User: The target is YedF, a sulfurtransferase-like selenium metabolism protein from Bacteroidota, and the binder is a 71-residue helical minibinder.

Target sequence: MHRNTLIQVTQNGMGNGSEELGVKLASNYFKLLDAENRLPKIIVFYNAGVKLICEDSPALEGLQNLANKGVSMLACKTCLDHYNLLDKVKVGNVGSMPDIITLQADADKVINL

Starting binder: PSVEEDQREFDRMMRQARREVAPLGKSAFFDAFAEFMREFLRRRMARAAREARERALASGGGAAALKKLLQ

Computed backbone of the complex, before any changes:
């Protein structure tokens, strides 16, 4: 992983297509990053991607493991509010779109999940 | 501090970092952000622990809560 790698999660899952498959793929992706110790610096979540850090998300185990290893996580407040999920966040912090834009600008590498 | 107070402080610190730290050079905002995330995670964990303790004391009643404290 490059020093300041940012992973952005822009939908409820990995890639576009079946949401059920996409959520499974994202859950496995984060578990594999942990198991192989391939840690990004930051993961940001916006749009429907904010669902992954919330209650009942299948991705929580992998994301919590990554957070425990020092990976930072930031989710868009406006997006969480849109889905009525502000009080359901289980991992990471709530921030603003200007925060996300600044992180994207400073990143050495951006991975769009 | 309440969840709302922590969030307002986080927002303020991030705004300040975007204004004052990000212009200092590449990676500066990433480093500041990582430090803030660790601090606010610690606060979130501490608040969750306090709330869990308070729920345990409330559900245990007076006598049970006293026995727990004396152990």
């Amino acid at each position: 992983m490059h020093r300041n790698t940012l992973i952005q999660v822009t939908q409820n899952g990995m890639g576009n297509g079946s949401e059920e498959l996409g959520v499974k793929l994202a859950s496995n992706y984060f578990k594999l990053l942990d198991a192989e110790n391939r840690l990004p610096k930051i993961i940001v979540f916006y749009n429907a991607g904010v669902k992954l850090i919330c209650e009942d998300s299948p991705a929580l185990e992998g994301l919590q493991n990554l957070a425990n290893k020092g990976v930072s996580m930031l989710a868009c407040k406006t997006c969480l509010d849109h889905y009525n999920l502000l009080d359901k966040v289980k991992v990471g912090n709530v921030g603003s779109m200007p925060d996300i834009i600044t992180l994207q600008a400073d990143a050495d590498k951006v991975i769009n999940l | 501090p309440s969840v709302e107070e922590d969030q307002r402080e986080f927002d303020r610190m991030m705004r300040q970092a975007r204004r004052e730290v990000a212009p200092l050079g590449k990676s500066a905002f990433f480093d500041a952000f990582a430090e803030f995330m660790r601090e606010f995670l610690r606060r979130r964990m501490a608040r969750a622990a306090r709330e869990a303790r308070e729920r345990a004391l409330a559900s245990g009643g007076g006598a049970a809560a006293l026995k727990k404290l004396l152990q």

What is the site like?

Reply: It spans strands, helices and loops. The target's Ile42, Leu74 and Leu103 offer hydrophobic surface, with Lys41, Asp99 and Asp106 adding charge and the strand around Asn93 and Val94 offering backbone hydrogen bonds. All structures and outcomes here are computed, not measured. Each candidate is built on the incumbent, the best design so far, and compared with it.

User: The binder's Gln7 hydrogen-bonds to the backbone of target Val94, and its Asp31 grazes target Lys41. Is a candidate with isoleucine in place of Gln7 and methionine in place of Asp31 a predicted upgrade or downgrade for binding?

Reply: A large downgrade, with no reliable placement on the target. Isoleucine's side chain cannot form that hydrogen bond, though either substitution could be responsible.

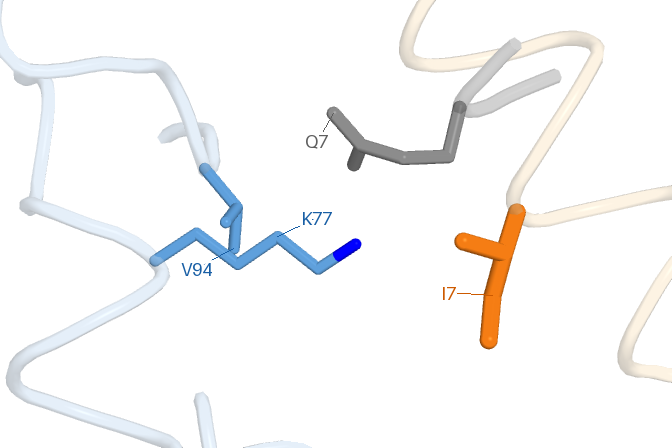
Isoleucine in place of Gln7, overlaid on the earlier pose near target Lys77 and Val94, with the old side chain gray, the new one orange and target residues blue. Each close-up shows one of several predicted models, with close polar atoms joined by dashes; the description keeps to bonds found in a majority of the models.

User: Good or bad for predicted binding: tryptophan in place of Arg44, which brushes target Lys90, Val91 and Gly92?

Reply: Very bad, and the binding mode becomes uncertain. A bulky, rigid ring may suit this loop less than flexible, polar arginine.

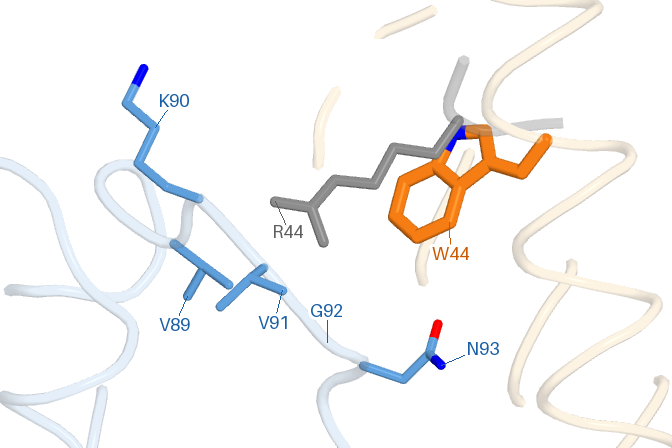
Tryptophan in place of Arg44, beside target Val89 through Asn93.

User: The binder's Phe10 rests against target Leu74 and Asn93. Does leucine in its place push the expected affinity up or down?

Reply: Far down, with no trustworthy pose. Leucine is hydrophobic too, but probably lacks the ring's reach and flat face. The starting design remains the incumbent.

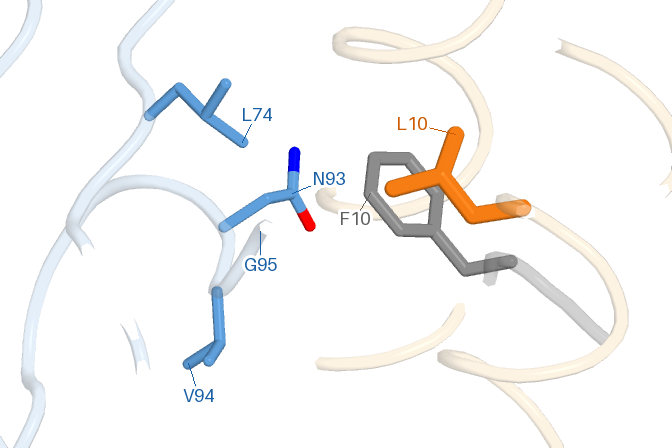
Leucine in place of Phe10, near target Leu74 and Asn93.

User: Take leucine in place of Phe29, which touches target Thr102 and Leu103, with histidine in place of Leu41, which has no lasting target contact. Upgrade or downgrade?

Reply: A predicted upgrade, and both enter the incumbent. Leu29 keeps only target Thr102, while His41 reaches target Ala67. The binder's Lys26 now meets target Asp106, and its Phe33 trades target Ile42 for Asp99 and Thr102. Binder Arg18 loses target Thr102, and binder Ser27 its hydrogen bond to target Asn4. The second helix seems to settle differently, but neither substitution can be credited alone.

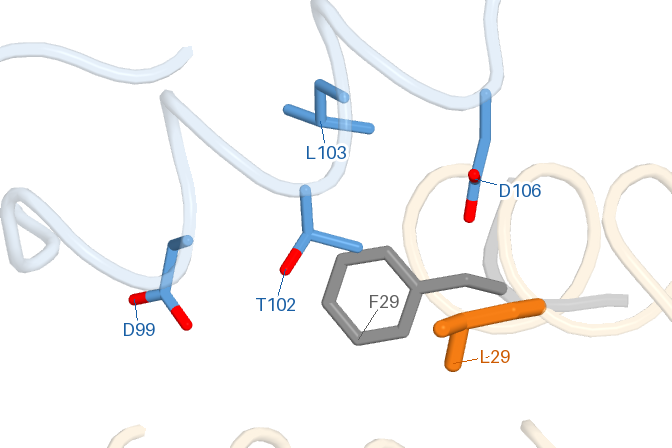
Leucine in place of Phe29, near target Thr102, Leu103 and Asp106.

User: Good or bad for binding: threonine in place of Lys26, which lies against target Asp106?

Reply: Bad, as modelled. Threonine makes no consistent contact, probably because it lacks lysine's length and its attraction to the carboxylate.

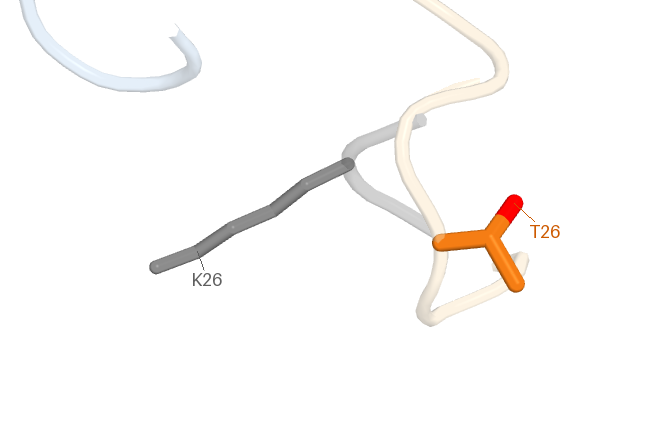
Threonine in place of Lys26, with the old binder overlaid on the new pose and no target residue close enough to draw.

User: I'd welcome your opinion on whether serine in place of Arg38, which contacts target Gly70, moves predicted affinity up or down.

Reply: Neither direction, it seems, so Arg38 stays. Serine skims target Ser72, and the incumbent's salt bridge from Asp31 to target Lys41 disappears. Apparently neither that bridge nor the arginine is essential.

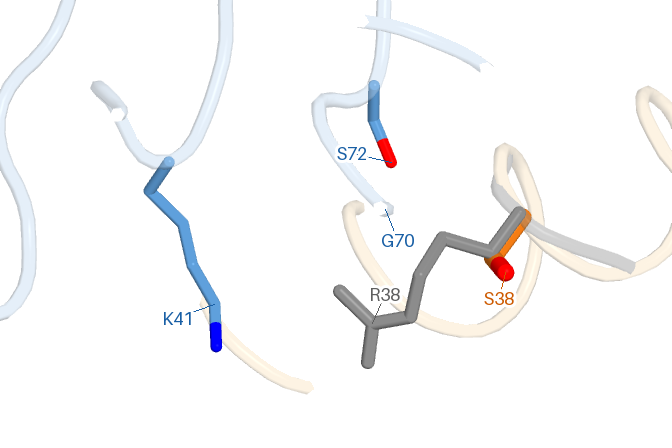
Serine in place of Arg38, near target Lys41, Gly70 and Ser72.

User: Is asparagine in place of Met14, which leans on target Asp99, an upgrade or a downgrade?

Reply: A steep predicted downgrade, leaving no dependable pose. A short, polar side chain probably cannot cover the surface that methionine does.

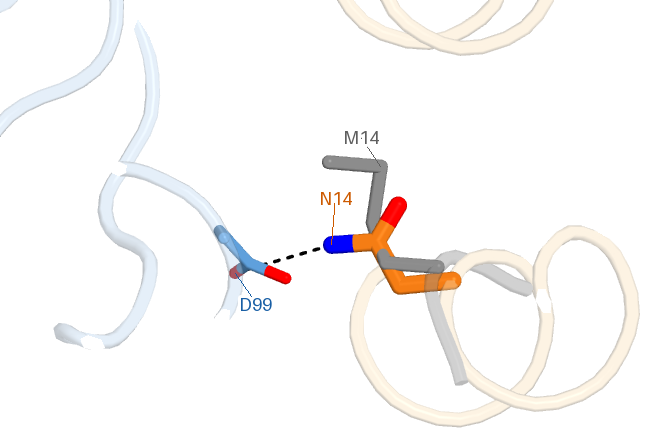
Asparagine in place of Met14, beside target Asp99.

User: The binder's Phe30 sits among target Asn4, Lys41, Ile42, Leu103, Asp106 and Ala107. Good or bad: tryptophan there, plus leucine in place of Phe10, next to target Leu74 and Asn93?

Reply: Very bad for predicted binding, with the placement unresolved. Leu10 was already very costly by itself, so this says little about tryptophan.

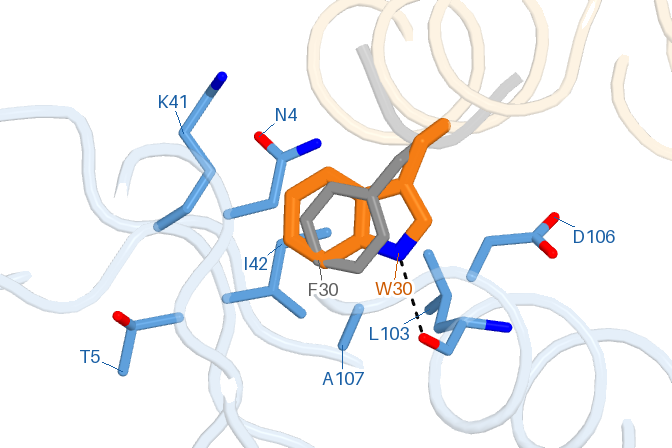
Tryptophan in place of Phe30, among target Asn4, Lys41, Ile42, Leu103 and Asp106.

User: The binder's Arg18 forms a salt bridge with target Asp99, and its Leu29 touches target Thr102. With leucine in place of Arg18 and isoleucine in place of Leu29, does computed affinity rise or fall?

Reply: It falls sharply, and no convincing complex emerges. Losing the charge pair is a plausible cause, though isoleucine's branching near the backbone could also disturb the fit.

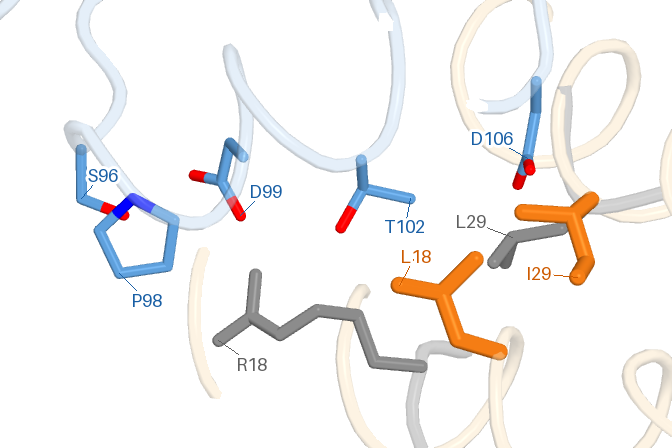
Leucine in place of Arg18 and isoleucine in place of Leu29, near target Pro98, Asp99 and Thr102.

User: Is lysine in place of Phe10, against target Leu74 and Asn93, an upgrade or a downgrade?

Reply: A large downgrade in the prediction, without a settled pose. Putting a charge against the target's leucine is likely costly, as is losing the ring.

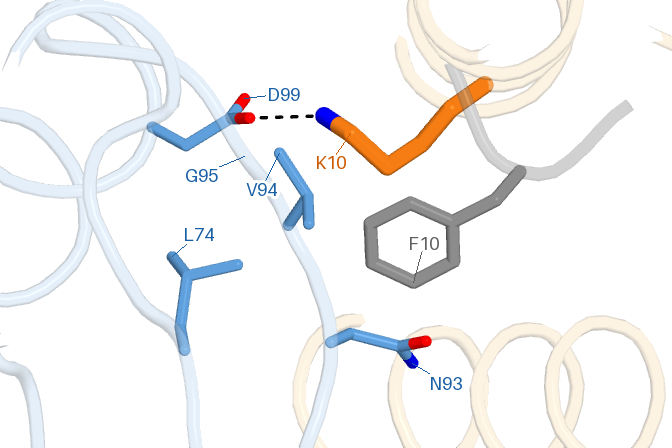
Lysine in place of Phe10, near target Leu74, Asn93 and Asp99.

User: Good or bad: valine in place of Phe33, which contacts target Asp99, Thr102 and Leu103?

Reply: Bad for expected binding. Valine retains only target Leu103, and the binder's Leu29 and His41 lose target Thr102 and Ala67 respectively. Binder Gln7 gains packing against target Lys77 and Val94, but binder Asp11 approaches the like-charged target Asp99. Valine seems too short to span this patch.

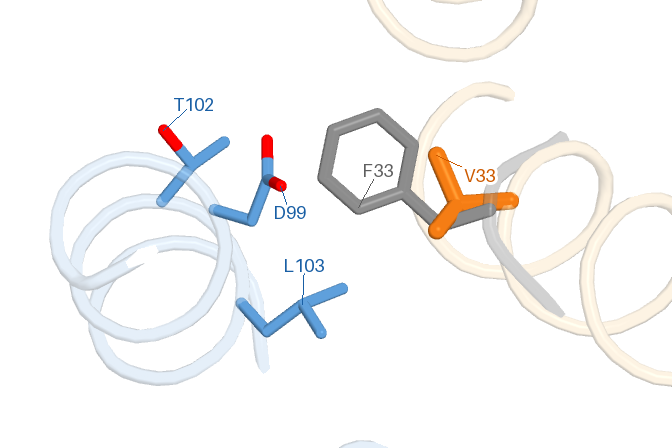
Valine in place of Phe33, facing target Asp99, Thr102 and Leu103.

User: Which way does isoleucine in place of Phe10, at target Leu74 and Asn93, push predicted affinity?

Reply: Far down, and its contacts cannot be assigned reliably. As with leucine, a branched hydrophobic side chain appears to be a poor stand-in for the ring.

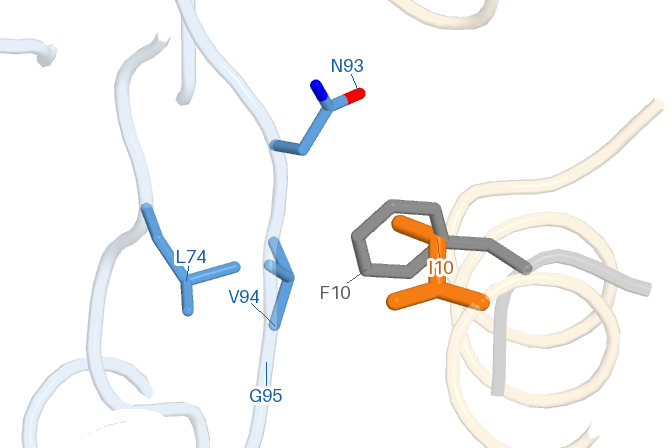
Isoleucine in place of Phe10, near target Leu74 and Asn93.

User: The incumbent's Asp31 forms salt bridges with target Arg3 and Lys41, and its Gln7 bonds to the backbone of target Val94. Is tyrosine in place of Asp31, with isoleucine in place of Gln7, an upgrade or a downgrade?

Reply: A severe predicted downgrade, with no credible pose. Both candidates carrying Ile7 fare very badly, which suggests that the hydrogen bond matters, but both also replace Asp31.

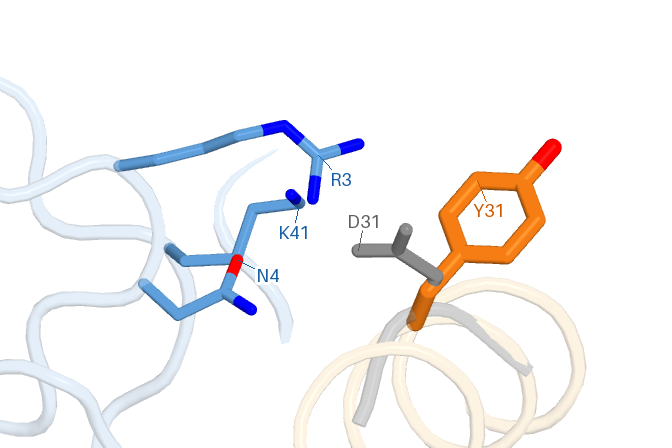
Tyrosine in place of Asp31, overlaid on the earlier pose near target Arg3, Asn4 and Lys41.

User: Good or bad: methionine in place of Phe10, the ring against target Leu74 and Asn93?

Reply: Bad for modelled binding, though a pose survives. Methionine holds target Asn93 but loses Leu74, while binder Gln7 gains packing against target Val94. An unbranched, uncharged chain may imitate the ring in part.

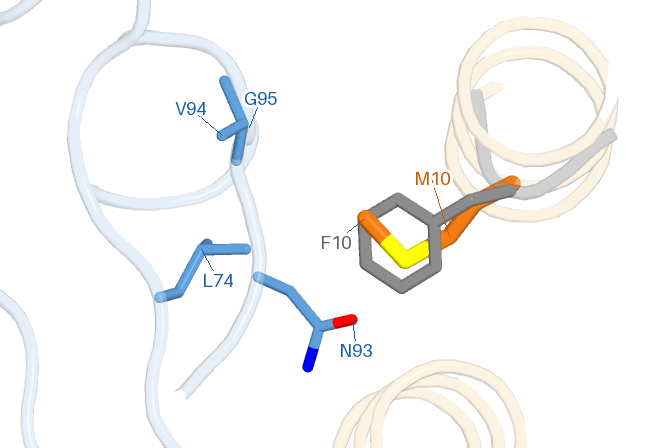
Methionine in place of Phe10, near target Leu74, Asn93 and Val94.

User: Consider leucine in place of Gln7, the hydrogen-bond partner of target Val94, with asparagine in place of Met14, which touches target Asp99. Is expected affinity up or down?

Reply: Far down, with no clear binding mode. Asn14 alone does comparable damage, so leucine's share is unknown.

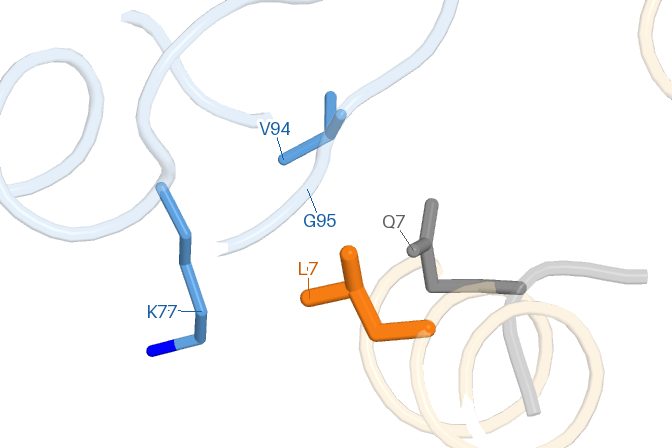
Leucine in place of Gln7, near target Lys77, Val94 and Gly95.

User: Is methionine in place of Phe33, against target Asp99, Thr102 and Leu103, an upgrade or a downgrade?

Reply: A predicted upgrade, so Met33 joins the incumbent. It keeps all those contacts, and binder Arg18 regains target Thr102. Methionine probably supplies the reach that valine lacks while adapting to the target's helix more easily than a ring.

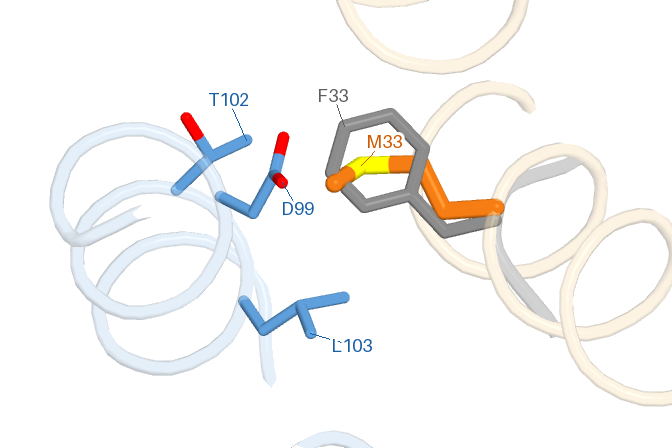
Methionine in place of Phe33, facing target Asp99, Thr102 and Leu103.

User: Good or bad: isoleucine in place of Phe36, which makes no persistent contact with the target?

Reply: Good for predicted binding, and Ile36 is carried forward. It has no regular target partner either, so the contacts do not explain the gain.

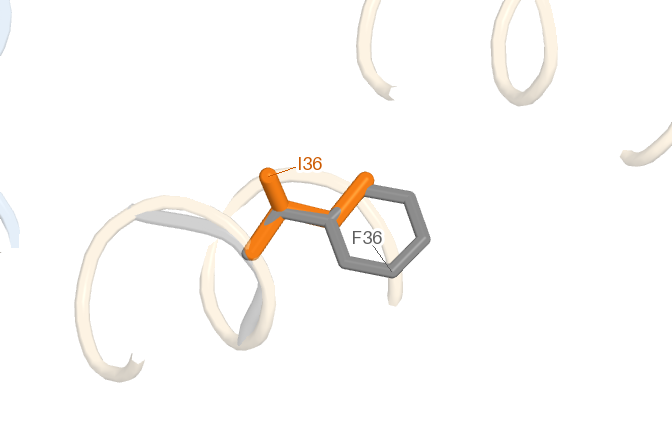
Isoleucine in place of Phe36, with no target residue close enough to draw.

User: The binder's Lys26 meets target Asp106, and its Met33 meets target Asp99, Thr102 and Leu103. Do valine in place of Lys26 and tryptophan in place of Met33 push computed affinity up or down?

Reply: Down, although both positions keep their partners. The binder's Arg18 and His41 gain hydrogen bonds to target Thr102 and Asn68 respectively, but Arg18 loses its packing against target Pro98 and Thr102, and binder Met14 leaves target Asp99. Tryptophan's bulk may displace the first helix, though losing lysine's charge could also matter.

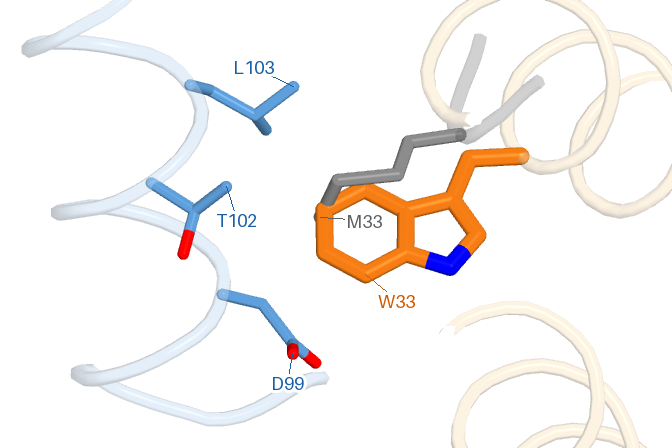
Tryptophan in place of Met33, facing target Asp99, Thr102 and Leu103.

User: Take methionine in place of Phe10, at target Leu74 and Asn93, with isoleucine in place of Phe30, at target Asn4, Lys41, Ile42, Leu103, Asp106 and Ala107. Upgrade or downgrade?

Reply: Neither; the prediction is a sideways move, and the incumbent stays. Met10 keeps only target Asn93, and Ile30 only target Asn4, Lys41 and Asp106. Binder Ala34 loses target Ile42, and binder Arg44 its bond to the backbone of target Val89. In exchange, binder Gln7 presses against target Val94, while binder His41 gains target Val91 and a backbone hydrogen bond with target Asn93. These gains may compensate, but Met10 alone hurt an earlier incumbent, and Ile30 is never isolated.

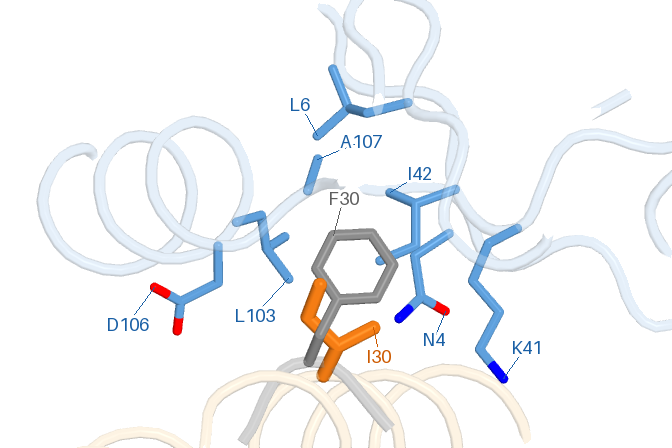
Isoleucine in place of Phe30, among target Asn4, Lys41, Ile42, Leu103 and Asp106.

User: Which design comes out best overall?

Reply: The one carrying Leu29, Met33, Ile36 and His41, which is predicted to be far better than the start and has a confidently modelled interface.

Final binder: PSVEEDQREFDRMMRQARREVAPLGKSALFDAMAEIMREFHRRRMARAAREARERALASGGGAAALKKLLQ

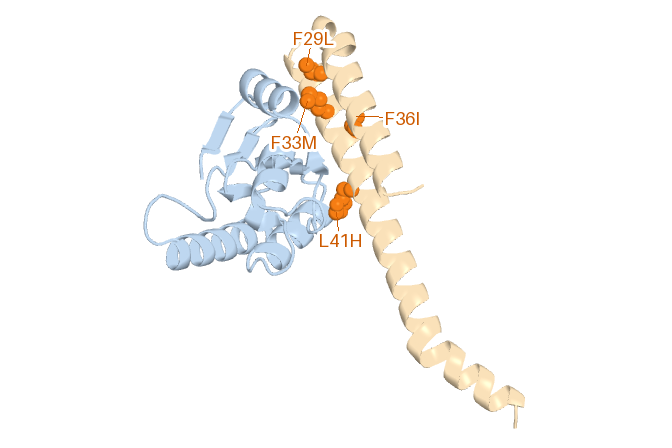
The whole final complex, with the target pale blue, the binder pale orange and side chains that differ from the start as orange spheres.

User: What does this target want from a binder?

Reply: On the binder's first helix, the predictions favor Phe10's ring against target Leu74 and Asn93, and Met14's long, nonpolar chain at target Asp99. They also favor keeping Gln7's hydrogen bond to target Val94 and Arg18's salt bridge to target Asp99, although that evidence comes from paired substitutions.

On the second helix, they favor long, flexible Met33 across target Asp99, Thr102 and Leu103, positive Lys26 beside target Asp106, and Arg44, which ends up bonded to the backbone of target Val89 and Gly92. Leu29 and His41 help as a pair, and Ile36 helps without a steady contact. The binder's Phe30 and Met37 cover target Ile42 and Leu103, though Phe30 is replaceable in one combination and Met37 is untested. Binder position 38 tolerates serine.

The predictions argue against branched aliphatic residues or lysine at binder position 10, short side chains at 14, 26 and 33, and tryptophan at 44. Shape and reach appear to matter more here than hydrophobicity alone.